# Side-chain replacements in a minibinder against esterase HI_1161

Target, from the Actinomyces esterase HI_1161: MSDENTPTSQSADLPVAFPAFAARPFPDPRPAGSAVSATSALGTAGLEDSERGTLMATLRMEVIERSAERTVVRMPVDGARQVVGILHGGASAALIETAASVAARQAGPEGTVPVGAELHVSHLRPAHRGWVTAVATPTHRGRRTAVYEVRVSSEDGEPVAVGSLRSLYTPLDAQDALDSQEPPAPHRG

Starting minibinder, 67 residues: SDMHLTAEAFTDSDGRVTARVTDLDTGNVRNVNRARLEIEDGKLILYFIVYDDNGKPYDVRLERDLN

Here is the predicted structure of the unmutated complex.
Amino acid sequence: MSDENTPTSQSADLPVAFPAFAARPFPDPRPAGSAVSATSALGTAGLEDSERGTLMATLRMEVIERSAERTVVRMPVDGARQVVGILHGGASAALIETAASVAARQAGPEGTVPVGAELHVSHLRPAHRGWVTAVATPTHRGRRTAVYEVRVSSEDGEPVAVGSLRSLYTPLDAQDALDSQEPPAPHRG
Amino acid sequence: SDMHLTAEAFTDSDGRVTARVTDLDTGNVRNVNRARLEIEDGKLILYFIVYDDNGKPYDVRLERDLN
Repeated sequence: MSDENTPTSQSADLPVAFPAFAARPFPDPRPAGSAVSATSALGTAGLEDSERGTLMATLRMEVIERSAERTVVRMPVDGARQVVGILHGGASAALIETAASVAARQAGPEGTVPVGAELHVSHLRPAHRGWVTAVATPTHRGRRTAVYEVRVSSEDGEPVAVGSLRSLYTPLDAQDALDSQEPPAPHRG
Repeated sequence: SDMHLTAEAFTDSDGRVTARVTDLDTGNVRNVNRARLEIEDGKLILYFIVYDDNGKPYDVRLERDLN
């Protein structure tokens, strides 16, 4: 049954398990000459097709971890600076909303998409260079709403911003109807 | 000082590698959206980066025998 027309080489649909006793994390950066630095050869920012034409691409965000329980998105400071040269507070807010929205999208009722309803941001410290990283975790996950807390940190682990997003799960067909020329359906419920 | 991680690596049709990573000490699961597989010295090596709650990155290298 499993054969292929496409060269889904590397068995695109077949996971490869790594046993627990093989975990050898490196808390410090790996030495030069390691192949780790070649992850940029993947050629992607970890964006899904629907995310590629959005502000995520404009701000060069990269989705590092993607789940309802924990989503991690990073963003370069370069390209998102305010007039005096530090990271724009609005860019931090966009990152917070993005990380929370991506996380919320990993759950919720089938056929829905989360839409941001309330964003709160407190700016803590400036970010001068490099990347900032947002970690989104849920404070509430319900059928109709999700609330995520997001922490944004510099590469050194210093807090840059903290915030939350409350999202509402909206039916996808309502979103498609707004984006297309299809007549409105008489029953949307 | 070692972290106790296990992972399942997935490759999509575009050749992009992701991983489902379990921390065996806490039970927490992370879906790592960017990973890399290499073959080295008869072993399959999975590389990825995880971030702690303070945004600090950790390079992770997991290995297994090819069979």

The site has two main parts. Binder strand 1 pairs with the target backbone at V16 and F18, and several binder leucines surround the ring of target F18. Binder strands 3 and 5 and nearby loops meet a more polar target stretch, E62 to R70.

All structures and outcomes here are computed, with effects judged by comparing predicted interfaces rather than by measurement. Each round modifies the template, the best design so far. Residues belong to the binder unless assigned to the target.

## Round 1: E63R

E63R ranks about level with the template and is not kept. This strand 6 position only grazes target F18 with either side chain, which may explain why reversing its charge matters little.

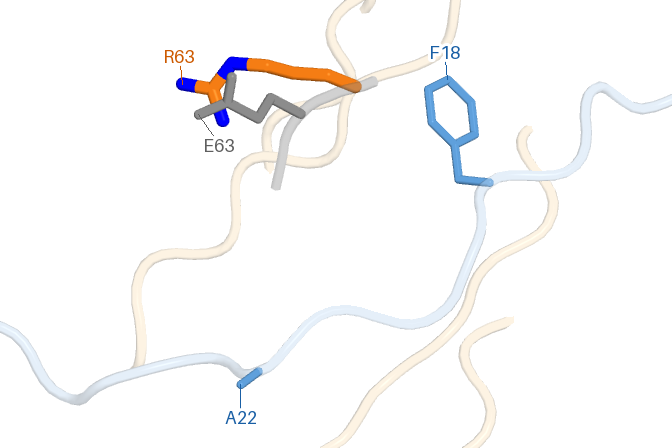
E63R near target F18 and A22, with the old side chain gray, the new one orange and target residues blue. Here and below, any dashes link polar atoms that lie close in one sampled model; the description keeps to bonds found in a majority of the models.

## Round 2: Y47Q+G55Q

Y47Q+G55Q leaves predicted affinity essentially unchanged, so the template stays. Q47 on strand 5 hardly reaches the target, while Q55 on strand 6 adds packing and hydrogen bonds at target R151 and S153. Losses elsewhere, including R30's salt bridge to target E65, may offset this.

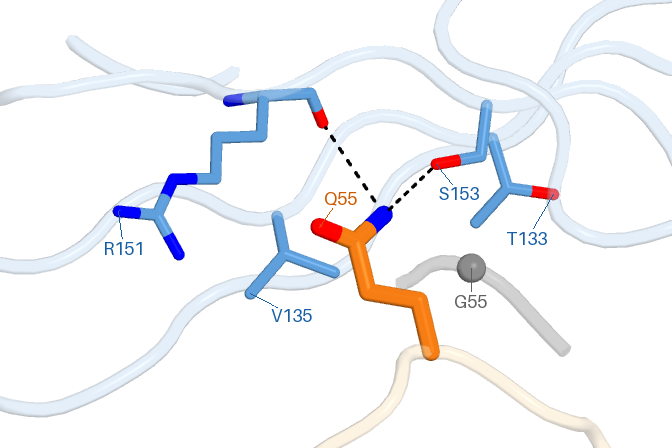
G55Q with target T133, V135, R151 and S153.

## Round 3: D53E

D53E scores below the template. Loop residue D53 forms a salt bridge with target R70, whereas the variant cannot be placed reliably. Glutamate keeps the charge, so its extra length is the likely difficulty.

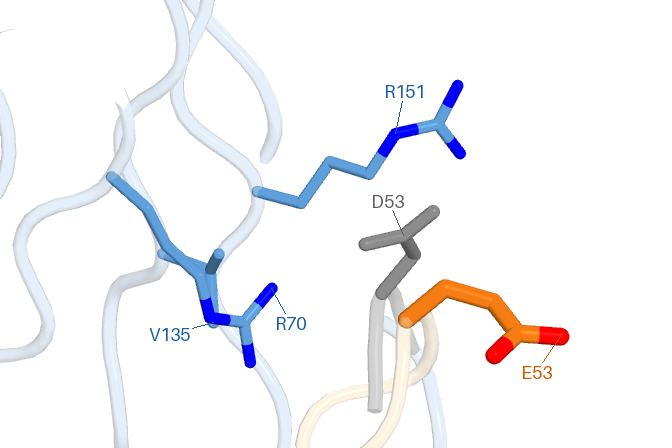
D53E beside target R70, V135 and R151.

## Round 4: K56R

K56R is predicted to bind more tightly and becomes the template. The strand 6 lysine has no lasting contact, but arginine rests against target P25. Its flat guanidinium group plausibly offers the proline ring a broader surface.

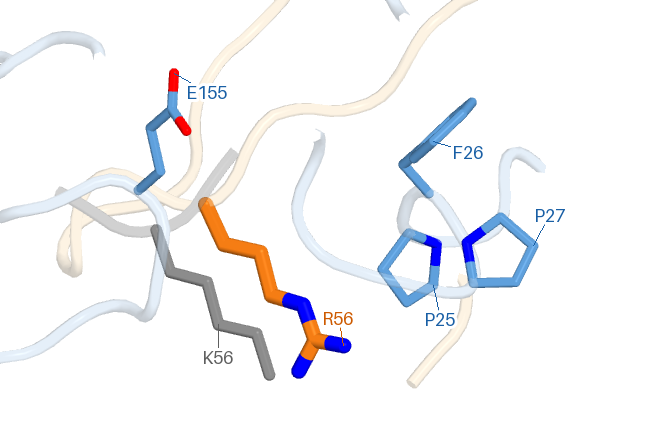
K56R near target P25, F26 and P27.

## Round 5: R56N

Predicted affinity is lower with R56N. The shorter asparagine leaves target P25 and merely brushes target G157. New packing by P57 and D59 on target F26 does not compensate, supporting the value of arginine's reach.

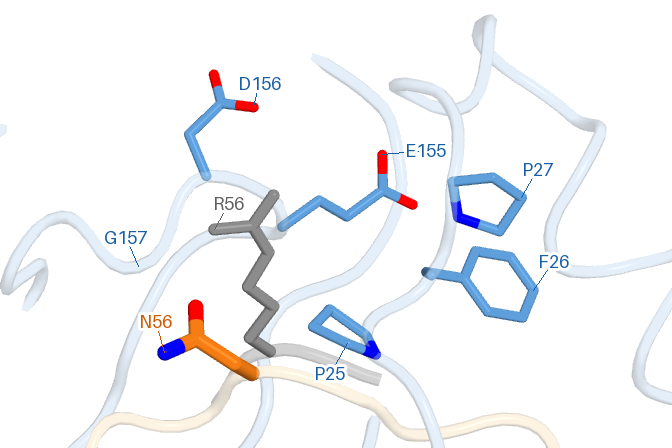
R56N with target P25, F26 and G157.

## Round 6: D2N+D52N

D2N+D52N ranks lower. Loop position 2 still lies against target R24, and position 52 on strand 5 still skims target R70. Removing negative charges near arginines may weaken attraction, and L5 also loses packing on target F21, but the two replacements' effects cannot be separated.

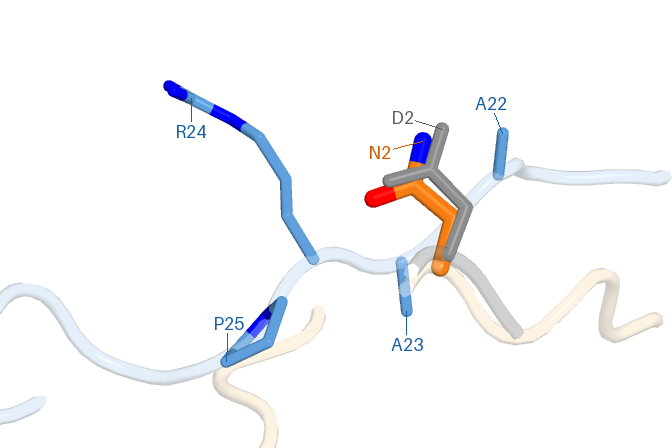
D2N alongside target A22 to P25.

## Round 7: L62T

L62T is predicted to stabilize the complex greatly and is carried forward. Like leucine, threonine on strand 6 contacts target F18 and F21. New packing appears elsewhere: Y47, F48 and P57 meet target A38, F21 and F26, respectively. The smaller, strand-favoring residue may let the sheet settle closer.

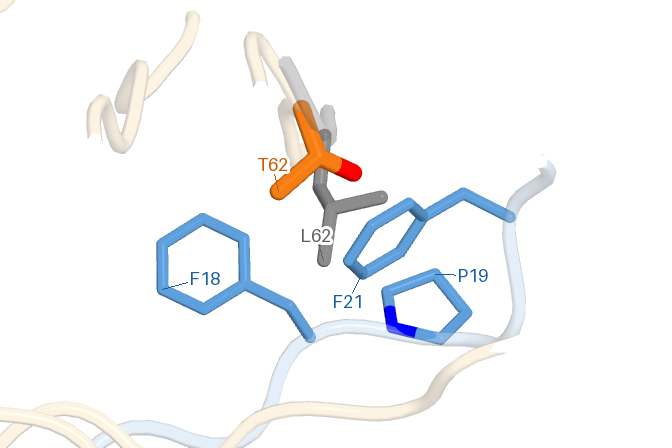
L62T with target F18, P19 and F21.

## Round 8: L5Y

L5Y scores far below the template. Tyrosine on strand 1 retains leucine's backbone hydrogen bond and packing with target F21, and adds target A23. The contacts do not explain the drop, though a bulkier, more polar residue may fit poorly.

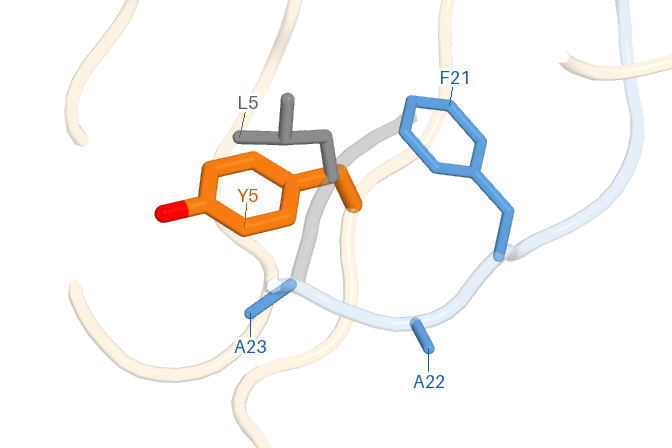
L5Y beside target F21, A22 and A23.

## Round 9: A35F

With A35F, the design is predicted to bind much more weakly. The loop alanine only grazes target L42, while F35 makes a backbone hydrogen bond to target N5. New contacts with target S11 and L14 suggest that the large ring rearranges the target's N-terminal segment.

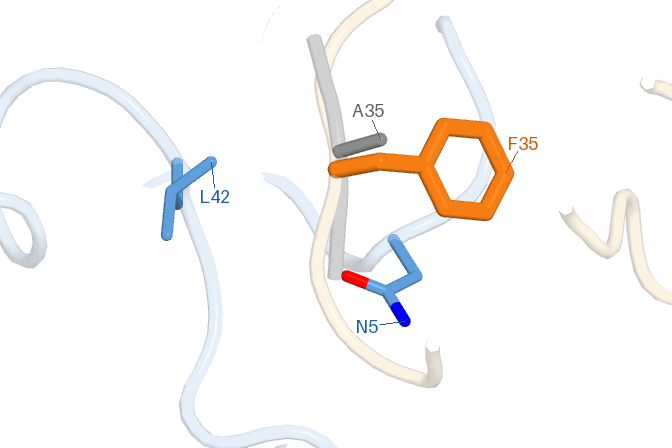
A35F with target N5 and L42.

## Round 10: N33D

N33D ranks far lower. Loop residue N33 hydrogen-bonds to the target backbone at G46, V63 and I64, while the variant has no dependable binding geometry. Aspartate's side chain cannot donate hydrogen bonds to backbone carbonyls, a likely cause.

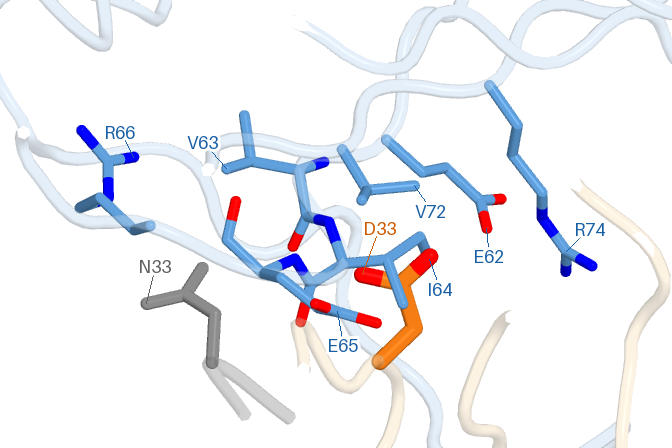
N33D laid onto the template's pose, near target V63, I64 and R66.

## Round 11: D59L+V60I

D59L+V60I is predicted to destabilize the complex. On strand 6, position 59 trades target F26 for A38, and position 60 keeps target F21 while adding A23. R34 also loses packing on target G46. More hydrophobic bulk does not pay here, though either replacement could be responsible.

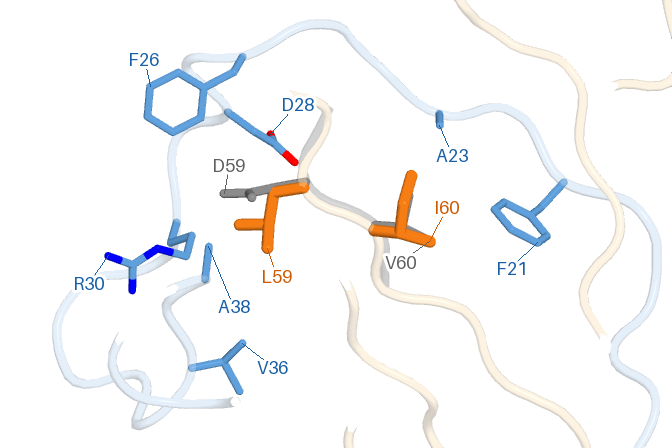
D59L+V60I with target F21, A23, F26 and A38.

## Round 12: N33S

Predicted affinity is far lower with N33S, and the variant's placement is uncertain. Serine is neutral and can donate a hydrogen bond, but is probably too short to bridge target G46 and V63. Together with N33D, this suggests that both the amide's reach and its donors matter.

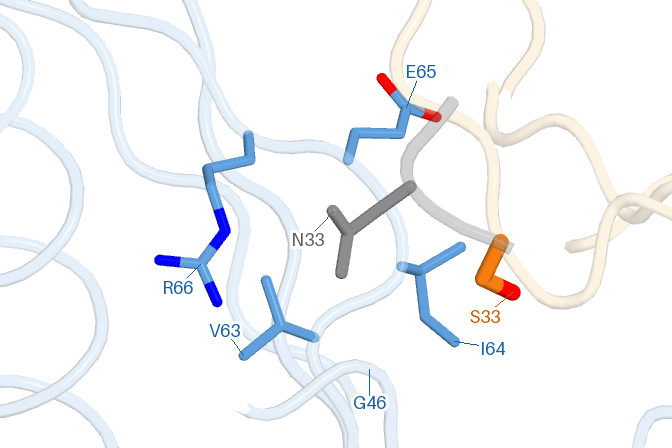
N33S superposed on the template's pose, near target G46, V63 and I64.

## Round 13: N31I+R64V

N31I+R64V scores far below the template. I31 on strand 3 preserves the backbone pairing with target R66 and packing on target S67. V64 on strand 6 keeps target F18 but loses arginine's packing on target V16 and hydrogen bond to the target A17 backbone. N33 loses contacts too. The pattern points toward R64V without isolating it.

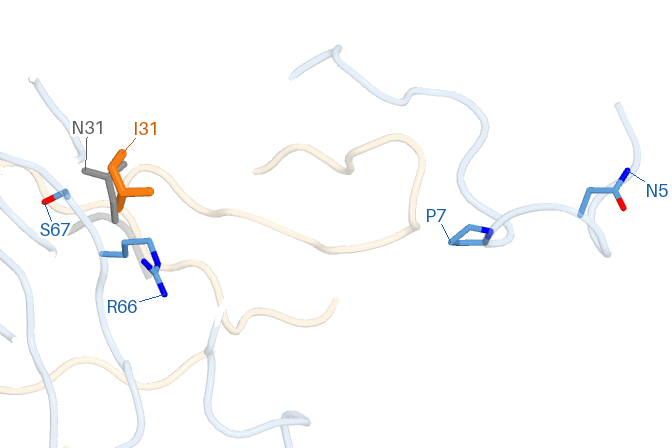
N31I near target R66 and S67.

## Round 14: T11N

T11N is predicted to bind more weakly. The strand 1 threonine lightly touches target S9 and D13, whereas asparagine packs against target L14. The contacts offer no clear cause; asparagine's lower strand propensity may contribute.

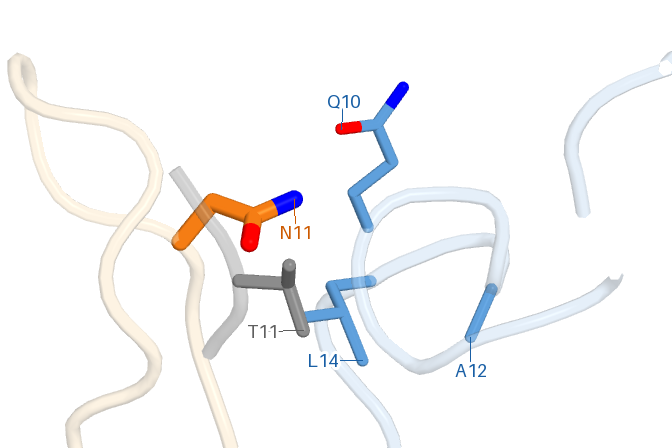
T11N with target Q10, A12 and L14.

## Round 15: N54D+Y58H

N54D+Y58H ranks lower. Loop position 54 loses its backbone hydrogen bond to target S153. On strand 6, histidine stays against target R24 and P25 but exchanges tyrosine's packing on target A23 for a hydrogen bond. Either loss could account for the decline.

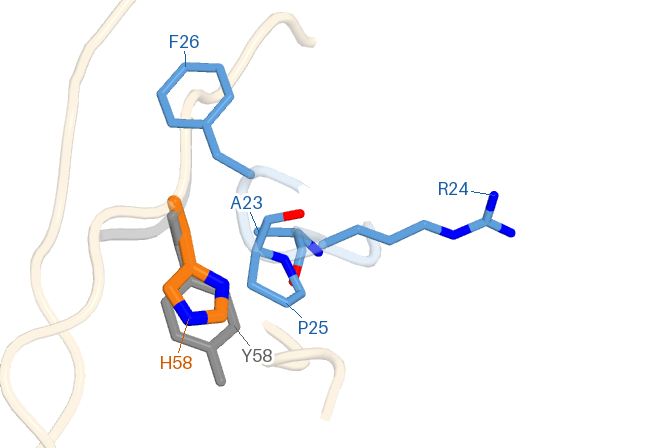
Y58H alongside target A23 to F26.

## Round 16: N28I+N31I

Predicted affinity is higher with N28I+N31I, and both replacements join the template. Position 28, previously without a stable contact, just reaches target R70. Position 31 keeps its contacts, and N33 gains a hydrogen bond to target R66. Beta-branched isoleucines may steady strand 3, though neither earns individual credit. This also strengthens the case against R64V in round 13.

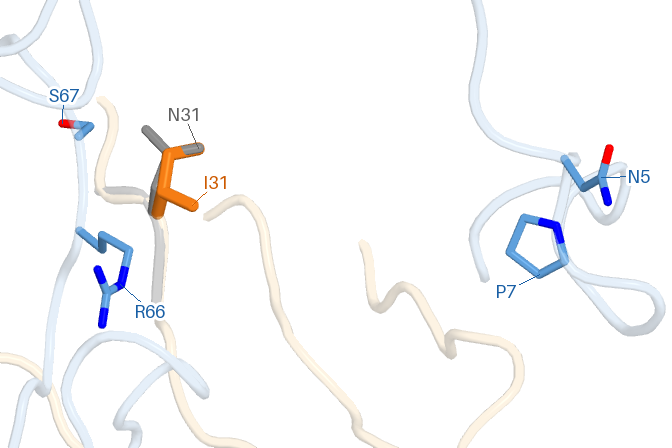
N31I with target N5, P7, R66 and S67.

## Round 17: D12E+F48D

D12E+F48D scores far below the template and is not kept. D12 on strand 1 has no lasting contact with the target, while F48 on strand 5 lies against the ring of target F21. The variant cannot be positioned with confidence, so its contacts are unknown. Swapping an aromatic ring for a charged group beside target F21 is the likelier cause, although the pair does not isolate it.

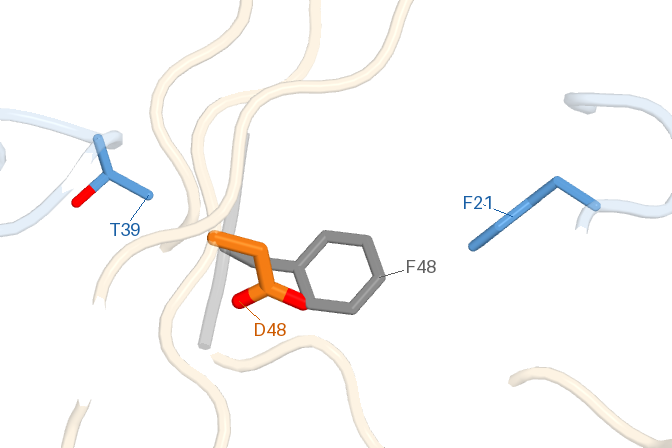
F48D overlaid on the template's pose, near target F21 and T39.

## The final design: N28I+N31I+K56R+L62T

The best design overall ranks far higher than the start, and its interface is predicted with confidence.

Final sequence: SDMHLTAEAFTDSDGRVTARVTDLDTGIVRIVNRARLEIEDGKLILYFIVYDDNGRPYDVRTERDLN

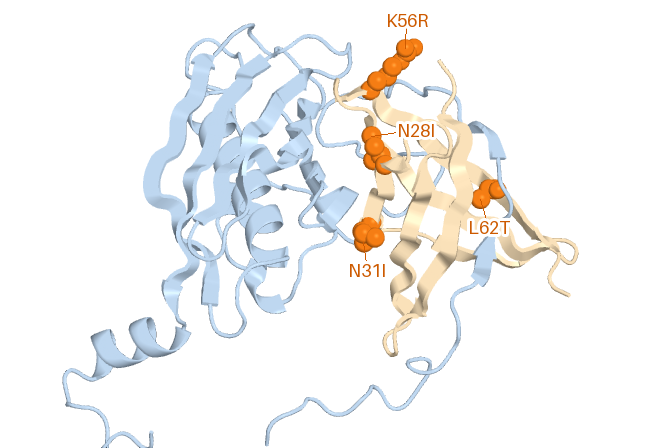
The final complex, with the target pale blue, the binder pale orange and side chains that differ from the start as orange spheres.

## What this target wants from a binder

The predictions favor backbone pairing backed by close-fitting side chains. Binder positions 3, 5, 7 and 9 pair along target V16 to A23. L37, L44 and L46 gather around target F18, while L5, F48 and V60 cover target F21. At position 62, which touches both rings, threonine is strongly preferred to leucine. Arginine is favored at 56, against target P25, and probably at 64.

On the polar side, the predictions favor asparagine at 33 for bonding to the target backbone, and aspartate at 53 opposite target R70. Isoleucines at 28 and 31 are favored as a pair.

The predictions argue against aromatic bulk at 5 and 35, asparagine at 11 and, less certainly, a charge at 48. An added contact alone does not ensure tighter predicted binding.